The target is the Hpt domain-containing protein from Oxynema.

Target sequence: MFDFERLEEISGGDLEFQREILEAFLEDSRETLVRVRQSWQSQDAGAIADGAHQIKGSSSNVGASSIQKIALELESQAKQGNLTDTLACIEGLEEQLDGVSLFIRERLSA

Starting nanobody, numbered sequentially along the chain: EVQLVESGGGLVQAGGSLRLSCVASGITDGLELMAWYRQPPGNERDWVATIYDDFTSYADSVKGRFTVSRDNAKNTLYLQMNSLEPEDTATYYCWDYDREIWGQGTLVTVSS

Predicted complex (target, then binder):
């Protein structure tokens, strides 16, 4: 799920900082994913690709490796105009973001 | 294409202050995850501070004396250094975690 070396690298081991940036990532990614799902319903491949690109970049920054991988696949499929499997990617991202919420509560809470 | 350029270094007396700048050129999508590092003479590069969006974290050795900030309109990262000590003498670098690029550095010398 996470690249823990990445989290440690960007934070100097500061758990409060790690929690803050992951909470911001979670909130922003969920908002983006709502828009991506709406764009999937309207078959707007460009908007799907843009949202996937945003999630891919932010997940890379915070070390959310599983999310980064799914977002990359979603972006690639949308750029090719292939919307057949993009719903599965969207649902996978929703599930993984729930996993981030659990990680914050269980590992980074005092 | 993307370059980071630090400036603002120089010679300062102990107890003094300096403000470093790191200007990013060739950037169109902002500076989300950035850091300052420093390399004392003859030593390895040490982490100083990280900024992600509006969140910051600092090395213990600089807490309360250094402040990192960012101006997104100018694609510029700042490091305000107060209460400088001779141990702060180093070449200071900015680092872009997303793009994995370093600036060329700016030398800060703190005299006693």
């Amino acid at each position: 799920m996470f690249d823990f070396e990445r989290l440690e690298e960007i934070s100097g081991g500061d758990l409060e900082f790690q929690r803050e940036i992951l909470e911001a990532f979670l909130e922003d990614s969920r908002e983006t994913l709502v828009r991506v799902r709406q764009s999937w319903q309207s078959q707007d491949a460009g908007a799907i690709a843009d949202g996937a690109h945003q999630i891919k970049g932010s997940s890379s920054n915070v070390g959310a490796s599983s999310i980064q991988k799914i977002a990359l696949e979603l972006e690639s499929q949308a750029k090719q105009g292939n919307l057949t499997d993009t719903l599965a990617c969207i649902e996978g991202l929703e599930e993984q973001l729930d996993g981030v919420s659990l990680f914050i509560r269980e590992r980074l809470s005092a | 294409e993307v370059q980071l350029v630090e400036s603002g270094g120089g010679l300062v007396q102990a107890g003094g202050s300096l403000r470093l700048s790191c200007v990013a050129s060739g950037i169109t999508d902002g500076l989300e995850l950035m850091a300052w590092y420093r390399q004392p003479p003859g030593n390895e590069r040490d982490w100083v501070a990280t900024i992600y969006d509006d969140f910051t974290s600092y090395a213990d050795s600089v807490k309360g004396r250094f402040t990192v900030s960012r101006d997104n309109a100018k694609n510029t990262l700042y490091l305000q250094m107060n209460s400088l000590e001779p141990e702060d003498t180093a070449t200071y670098y900015c680092w872009d975690y997303d793009r994995e690029i370093w600036g060329q550095g700016t030398l800060v010398t703190v005299s006693s």

All structures and effects on binding described here were computed, not measured.

## Round 1

With tyrosine in place of the binder's Phe55 and histidine in place of Ser57, computed binding went down sharply. In this CDR2 loop, Phe55 had rested against the target's Phe17, Glu20 and Ile21, while Ser57 had hydrogen-bonded to Asp14 and the Ser11 backbone. Both replacements were bulkier, but the variant could not be placed reliably, leaving the cause open.

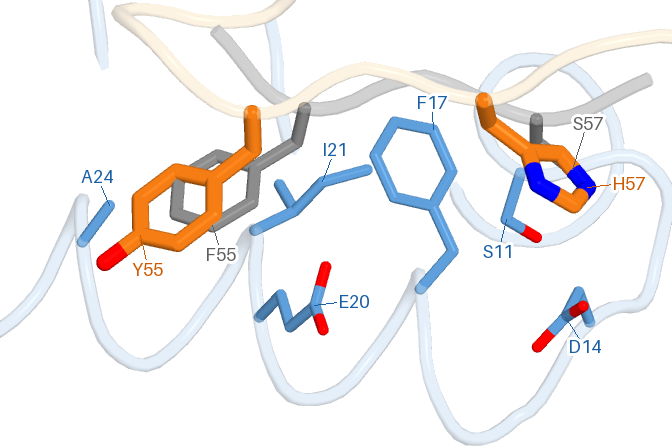
Tyr55 and His57 near target Ser11, Asp14, Phe17 and Ile21, with old side chains gray, new ones orange and target residues blue. Dashes in these pictures mark polar contacts in a single prediction; the description keeps to bonds found in a majority of the models.

## Round 2

Glutamine in place of Leu33, with tyrosine in place of Phe55, was strongly disfavored by the calculation. Leu33, in CDR1, had touched the target's Ile10 and Asn61. A polar amide may suit Ile10 poorly, but no dependable complex emerged, and Tyr55 was an equally plausible cause.

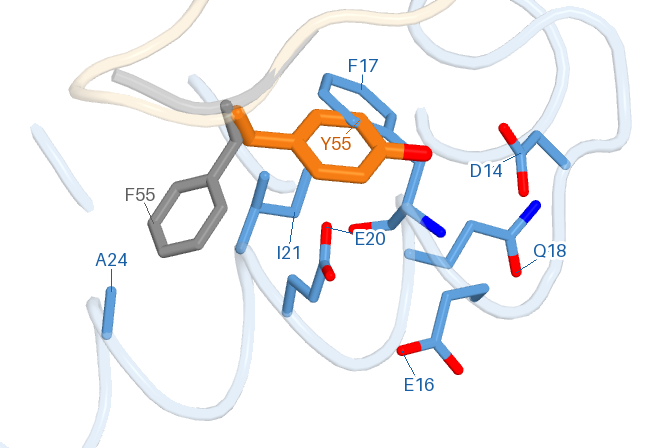
Tyr55, laid onto the earlier pose, near target Phe17, Glu20 and Ile21.

## Round 3

Phenylalanine in place of Thr50 and lysine in place of Phe55 were predicted to destabilize the complex greatly. Thr50 had hydrogen-bonded to the target's Ile10 backbone, which a phenyl ring cannot do, and lysine brought charge to a largely hydrophobic patch. The binding geometry was unresolved, so both explanations remained tentative.

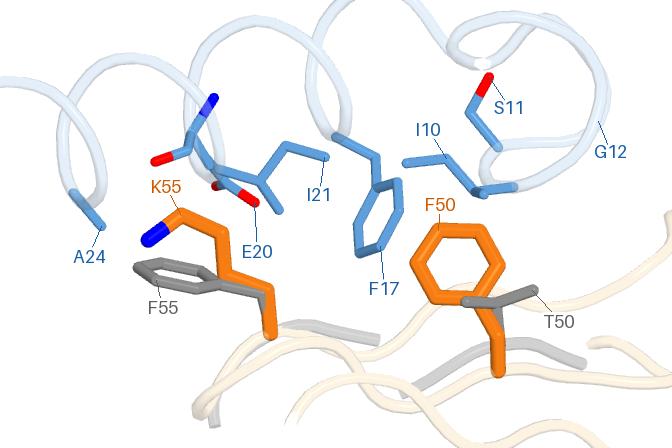
Phe50 and Lys55, laid onto the earlier pose, near target Ile10, Phe17 and Glu20.

## Round 4

A variant with glutamine in place of Tyr52 and leucine in place of Phe55 was predicted to bind far more weakly. Tyr52 had covered the target's Phe17, Ile21 and Val62. Glutamine plausibly matched these nonpolar residues badly, though no trustworthy arrangement showed it.

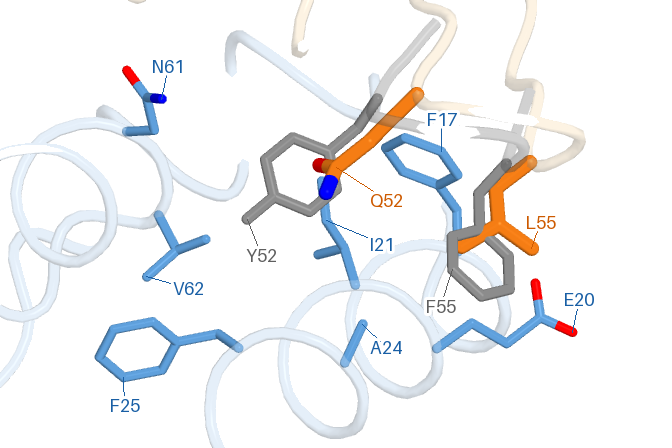
Gln52 and Leu55 near target Phe17, Ile21 and Val62.

## Round 5

With valine in place of Phe55 and threonine in place of Ser57, computed binding went up. Val55 reached the same target residues as the ring had: Phe17, Glu20 and Ile21. Thr57 kept the hydrogen bond to Asp14 and the contact with Phe17, and now leaned against Ser11 instead of bonding to its backbone. Compact, branched side chains may have fitted this helix face more snugly, though neither swap could be credited alone. Both were carried forward in the running best.

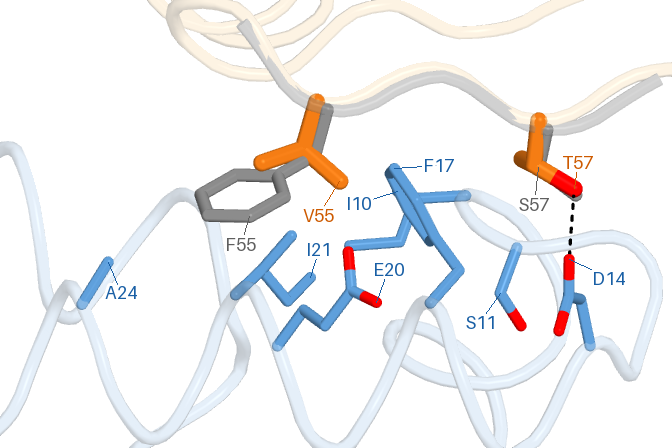
Val55 and Thr57 near target Ser11, Asp14, Phe17, Glu20 and Ile21.

## Round 6

For valine in place of Thr57 and arginine in place of Tyr97, the predicted effect was strongly negative. Valine, lacking a hydroxyl, lost the hydrogen bond to the target's Asp14. In CDR3, Tyr97 had lain along the target's Arg6, Glu9 and Ile10; arginine left the latter two and put a positive charge near Arg6, probably repelling it. New backbone hydrogen bonds from the binder's Leu31 and Leu33 to target Asn61 evidently did not compensate.

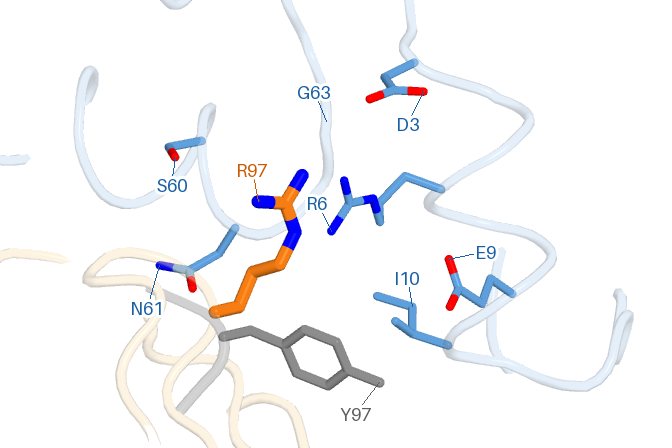
Arg97 near target Arg6, Glu9, Ile10 and Asn61.

## Round 7

Phenylalanine in place of both Thr57 and Tyr97 sent computed binding far down. Position 57 gained bulk and could no longer hydrogen-bond through its side chain to the target's Asp14, while position 97 lost only a hydroxyl. The former seemed more disruptive, but the complex was too uncertain to tell.

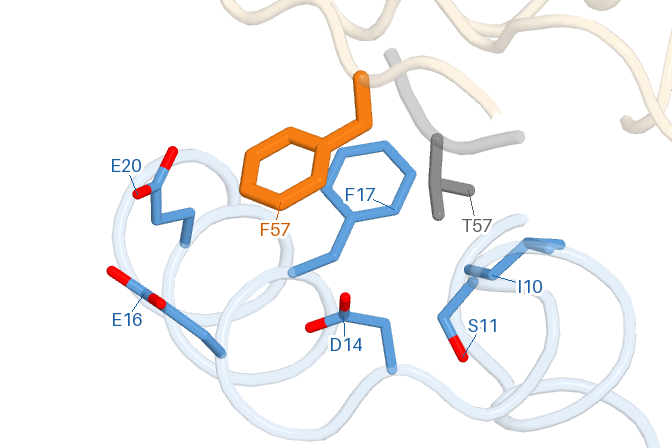
Phe57 near target Ser11, Asp14 and Phe17.

## Round 8

The calculation heavily disfavored serine in place of Glu32 with methionine in place of Thr57. Glu32, in CDR1, had hydrogen-bonded to the target's Ser58 and Asn61. Serine may have been too short to reach them, and methionine offered Asp14 no hydroxyl. No reliable placement was found to check either idea.

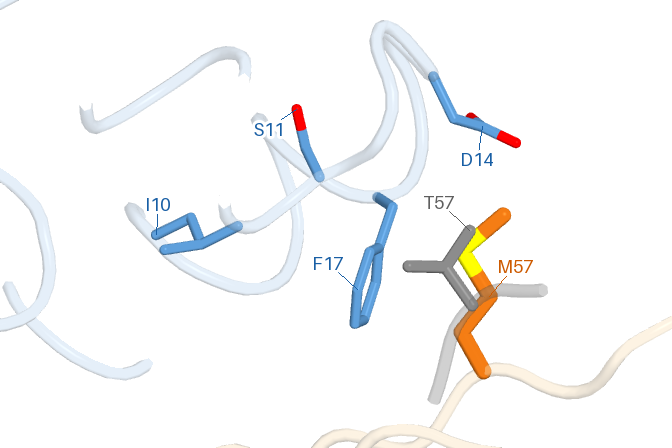
Met57 near target Ser11, Asp14 and Phe17.

## Round 9

Tyrosine in place of Glu32 and histidine in place of Asp98 were predicted to destabilize the complex. His98 hydrogen-bonded to the target's Asn61, which Asp98 had only touched, but Tyr32 made no consistent contact. Losing the glutamate's bonds to Ser58 and Asn61 may have outweighed the gain.

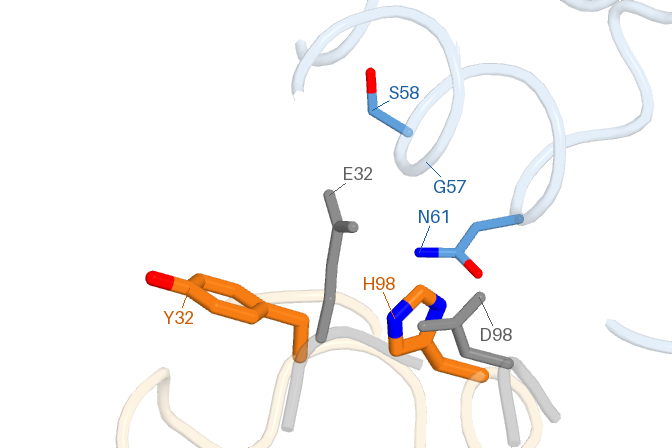
Tyr32 and His98 near target Ser58 and Asn61.

## Round 10

The predicted effect of histidine in place of Thr57 and tryptophan in place of Tyr97 was negative. His57 still hydrogen-bonded to the target's Asp14, and Trp97 lay against Glu9 and Ile10, its backbone bonding to Arg6. However, the binder's framework residue Trp47 left target Ser11 and Gly12, and Thr50 lost its bond to the Ile10 backbone. The larger rings may have shifted the binder, despite new contacts elsewhere, including Tyr52 with target Ala24.

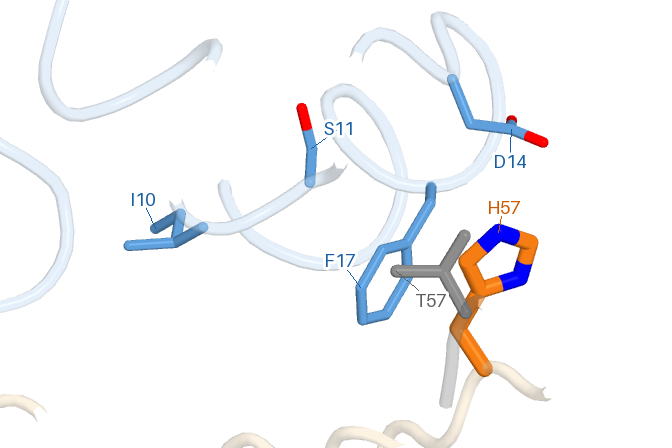
His57 near target Ser11, Asp14 and Phe17.

## Round 11

Given phenylalanine in place of Leu33 and threonine in place of Tyr52, the nanobody was predicted to bind much more weakly. The new ring might have crowded the target's Ile10 and Asn61, and threonine might have fallen short of Ile21 and Val62, but its position on the target was undetermined.

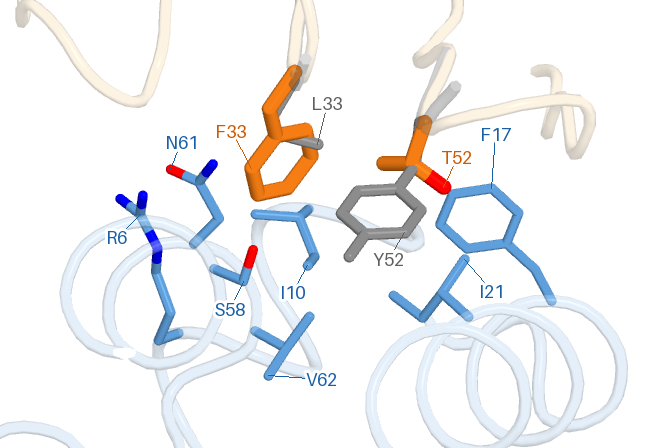
Phe33 and Thr52, laid onto the earlier pose, near target Ile10, Ile21, Asn61 and Val62.

## Round 12

Computed binding went down steeply with isoleucine in place of Tyr52 and serine in place of Thr57. Isoleucine kept a nonpolar group for the target's Ile21 and Val62, and serine had bonded to Asp14 in the starting design. With no credible complex to inspect, the contacts did not explain the drop.

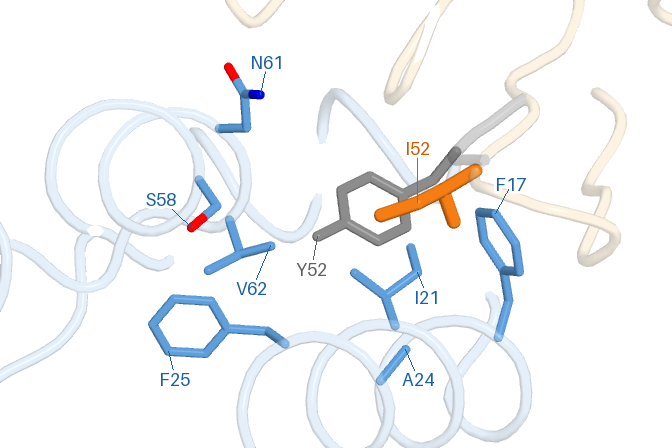
Ile52 near target Phe17, Ile21 and Val62.

## Round 13

Asparagine in place of Leu33, alongside serine in place of Thr57, was strongly disfavored by the calculation and yielded no settled geometry. As in round 2, an amide replaced the leucine beside the target's Ile10, suggesting a need for nonpolar contact there. Losing the threonine's methyl group could also have mattered.

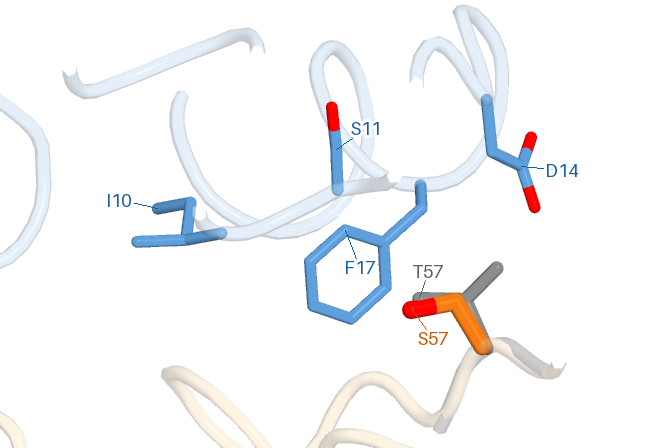
Ser57, laid onto the earlier pose, near target Ser11, Asp14 and Phe17.

## Round 14

Leucine in place of Tyr52 and lysine in place of Asp98 had a large negative predicted effect. Leucine shortened the reach toward the target's Ile21 and Val62, while lysine reversed the charge beside Asn61. The modelled complex was too doubtful to separate these effects.

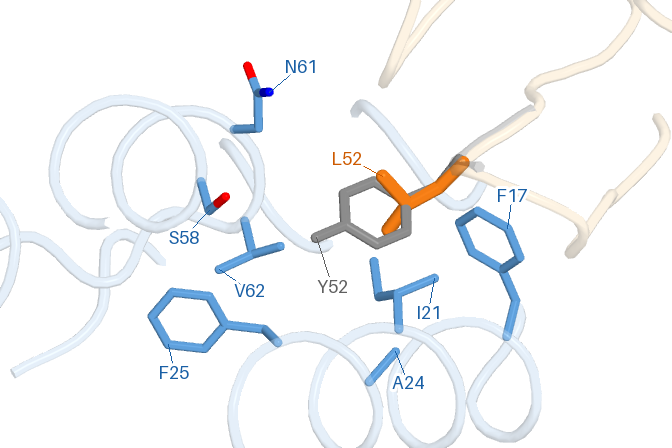
Leu52, laid onto the earlier pose, near target Phe17, Ile21 and Val62.

## Round 15

Proline in place of Val55 and lysine in place of Tyr97 were predicted to destabilize the complex severely. Proline could have distorted CDR2 beside the target's Phe17, and lysine, like arginine earlier, could have repelled Arg6. No reliable structure supported either inference.

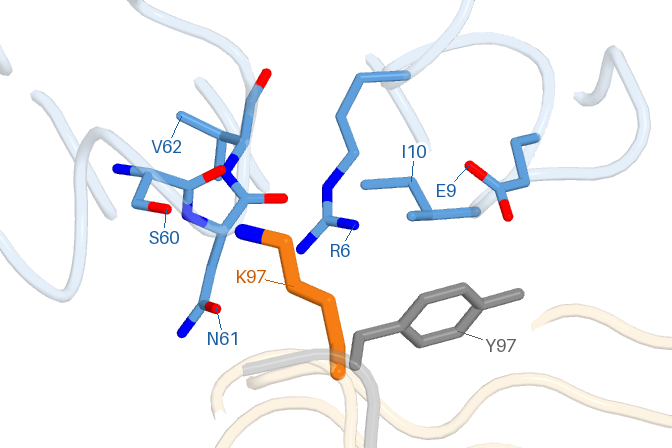
Lys97, laid onto the earlier pose, near target Arg6, Glu9 and Ile10.

## Round 16

With methionine in place of Tyr52 and glutamate in place of Asp98, the nanobody was predicted to bind more tightly. Met52 kept the target's Ile21 and Val62, gave up Phe17 and reached Asn61, which Glu98 only grazed. The binder's Tyr97 left Arg6 and hydrogen-bonded to the Glu9 backbone. A long, flexible, nonpolar chain may have fitted where branched or polar ones had not, although the two swaps were never tested separately. Both were kept.

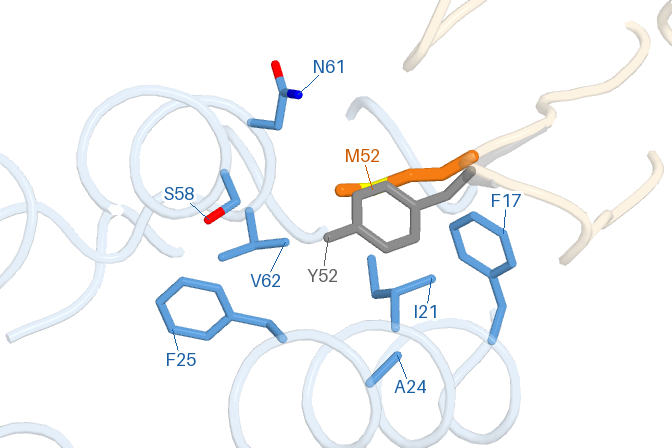
Met52 near target Phe17, Ile21, Asn61 and Val62.

## What the predictions favor

The best design overall carried Met52, Val55, Thr57 and Glu98. It was predicted to bind far more tightly than the start, with moderate confidence in its interface.

Final sequence: EVQLVESGGGLVQAGGSLRLSCVASGITDGLELMAWYRQPPGNERDWVATIMDDVTTYADSVKGRFTVSRDNAKNTLYLQMNSLEPEDTATYYCWDYEREIWGQGTLVTVSS

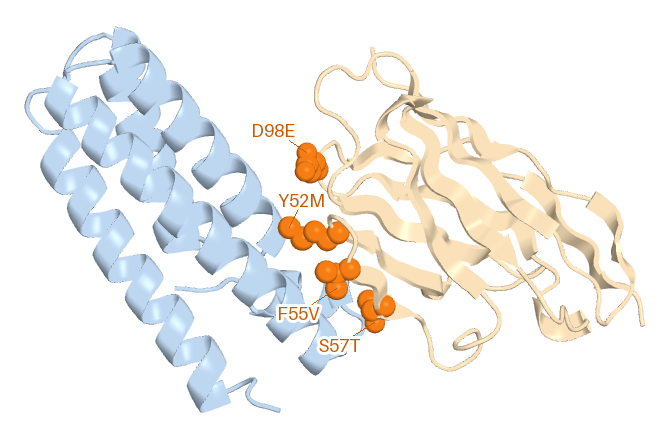
The final complex, with the target pale blue, the binder pale orange and side chains that differ from the start as orange spheres.

The predictions favor nonpolar cover for the target's Ile10, Phe17, Ile21 and Val62, edged with hydrogen bonds. On the binder, that means leucine at 33, a side chain with methionine's reach at 52 and compact valine at 55. Threonine suits 50 and 57, pairing close packing with hydrogen bonds to the target's Ile10 backbone and Asp14, respectively. Binder Trp47 covers target Ser11 and Gly12, and Tyr97 covers Glu9 and Ile10. Acidic residues at 32 and 98 appear worth keeping, though the final Glu98 made little contact.

Because swaps always came in pairs, the warnings are provisional. The calculations argue against positive charge at 97 near the target's Arg6, bulk or loss of the hydroxyl at 50 and 57, amides or a ring at 33, and branched or small polar side chains at 52.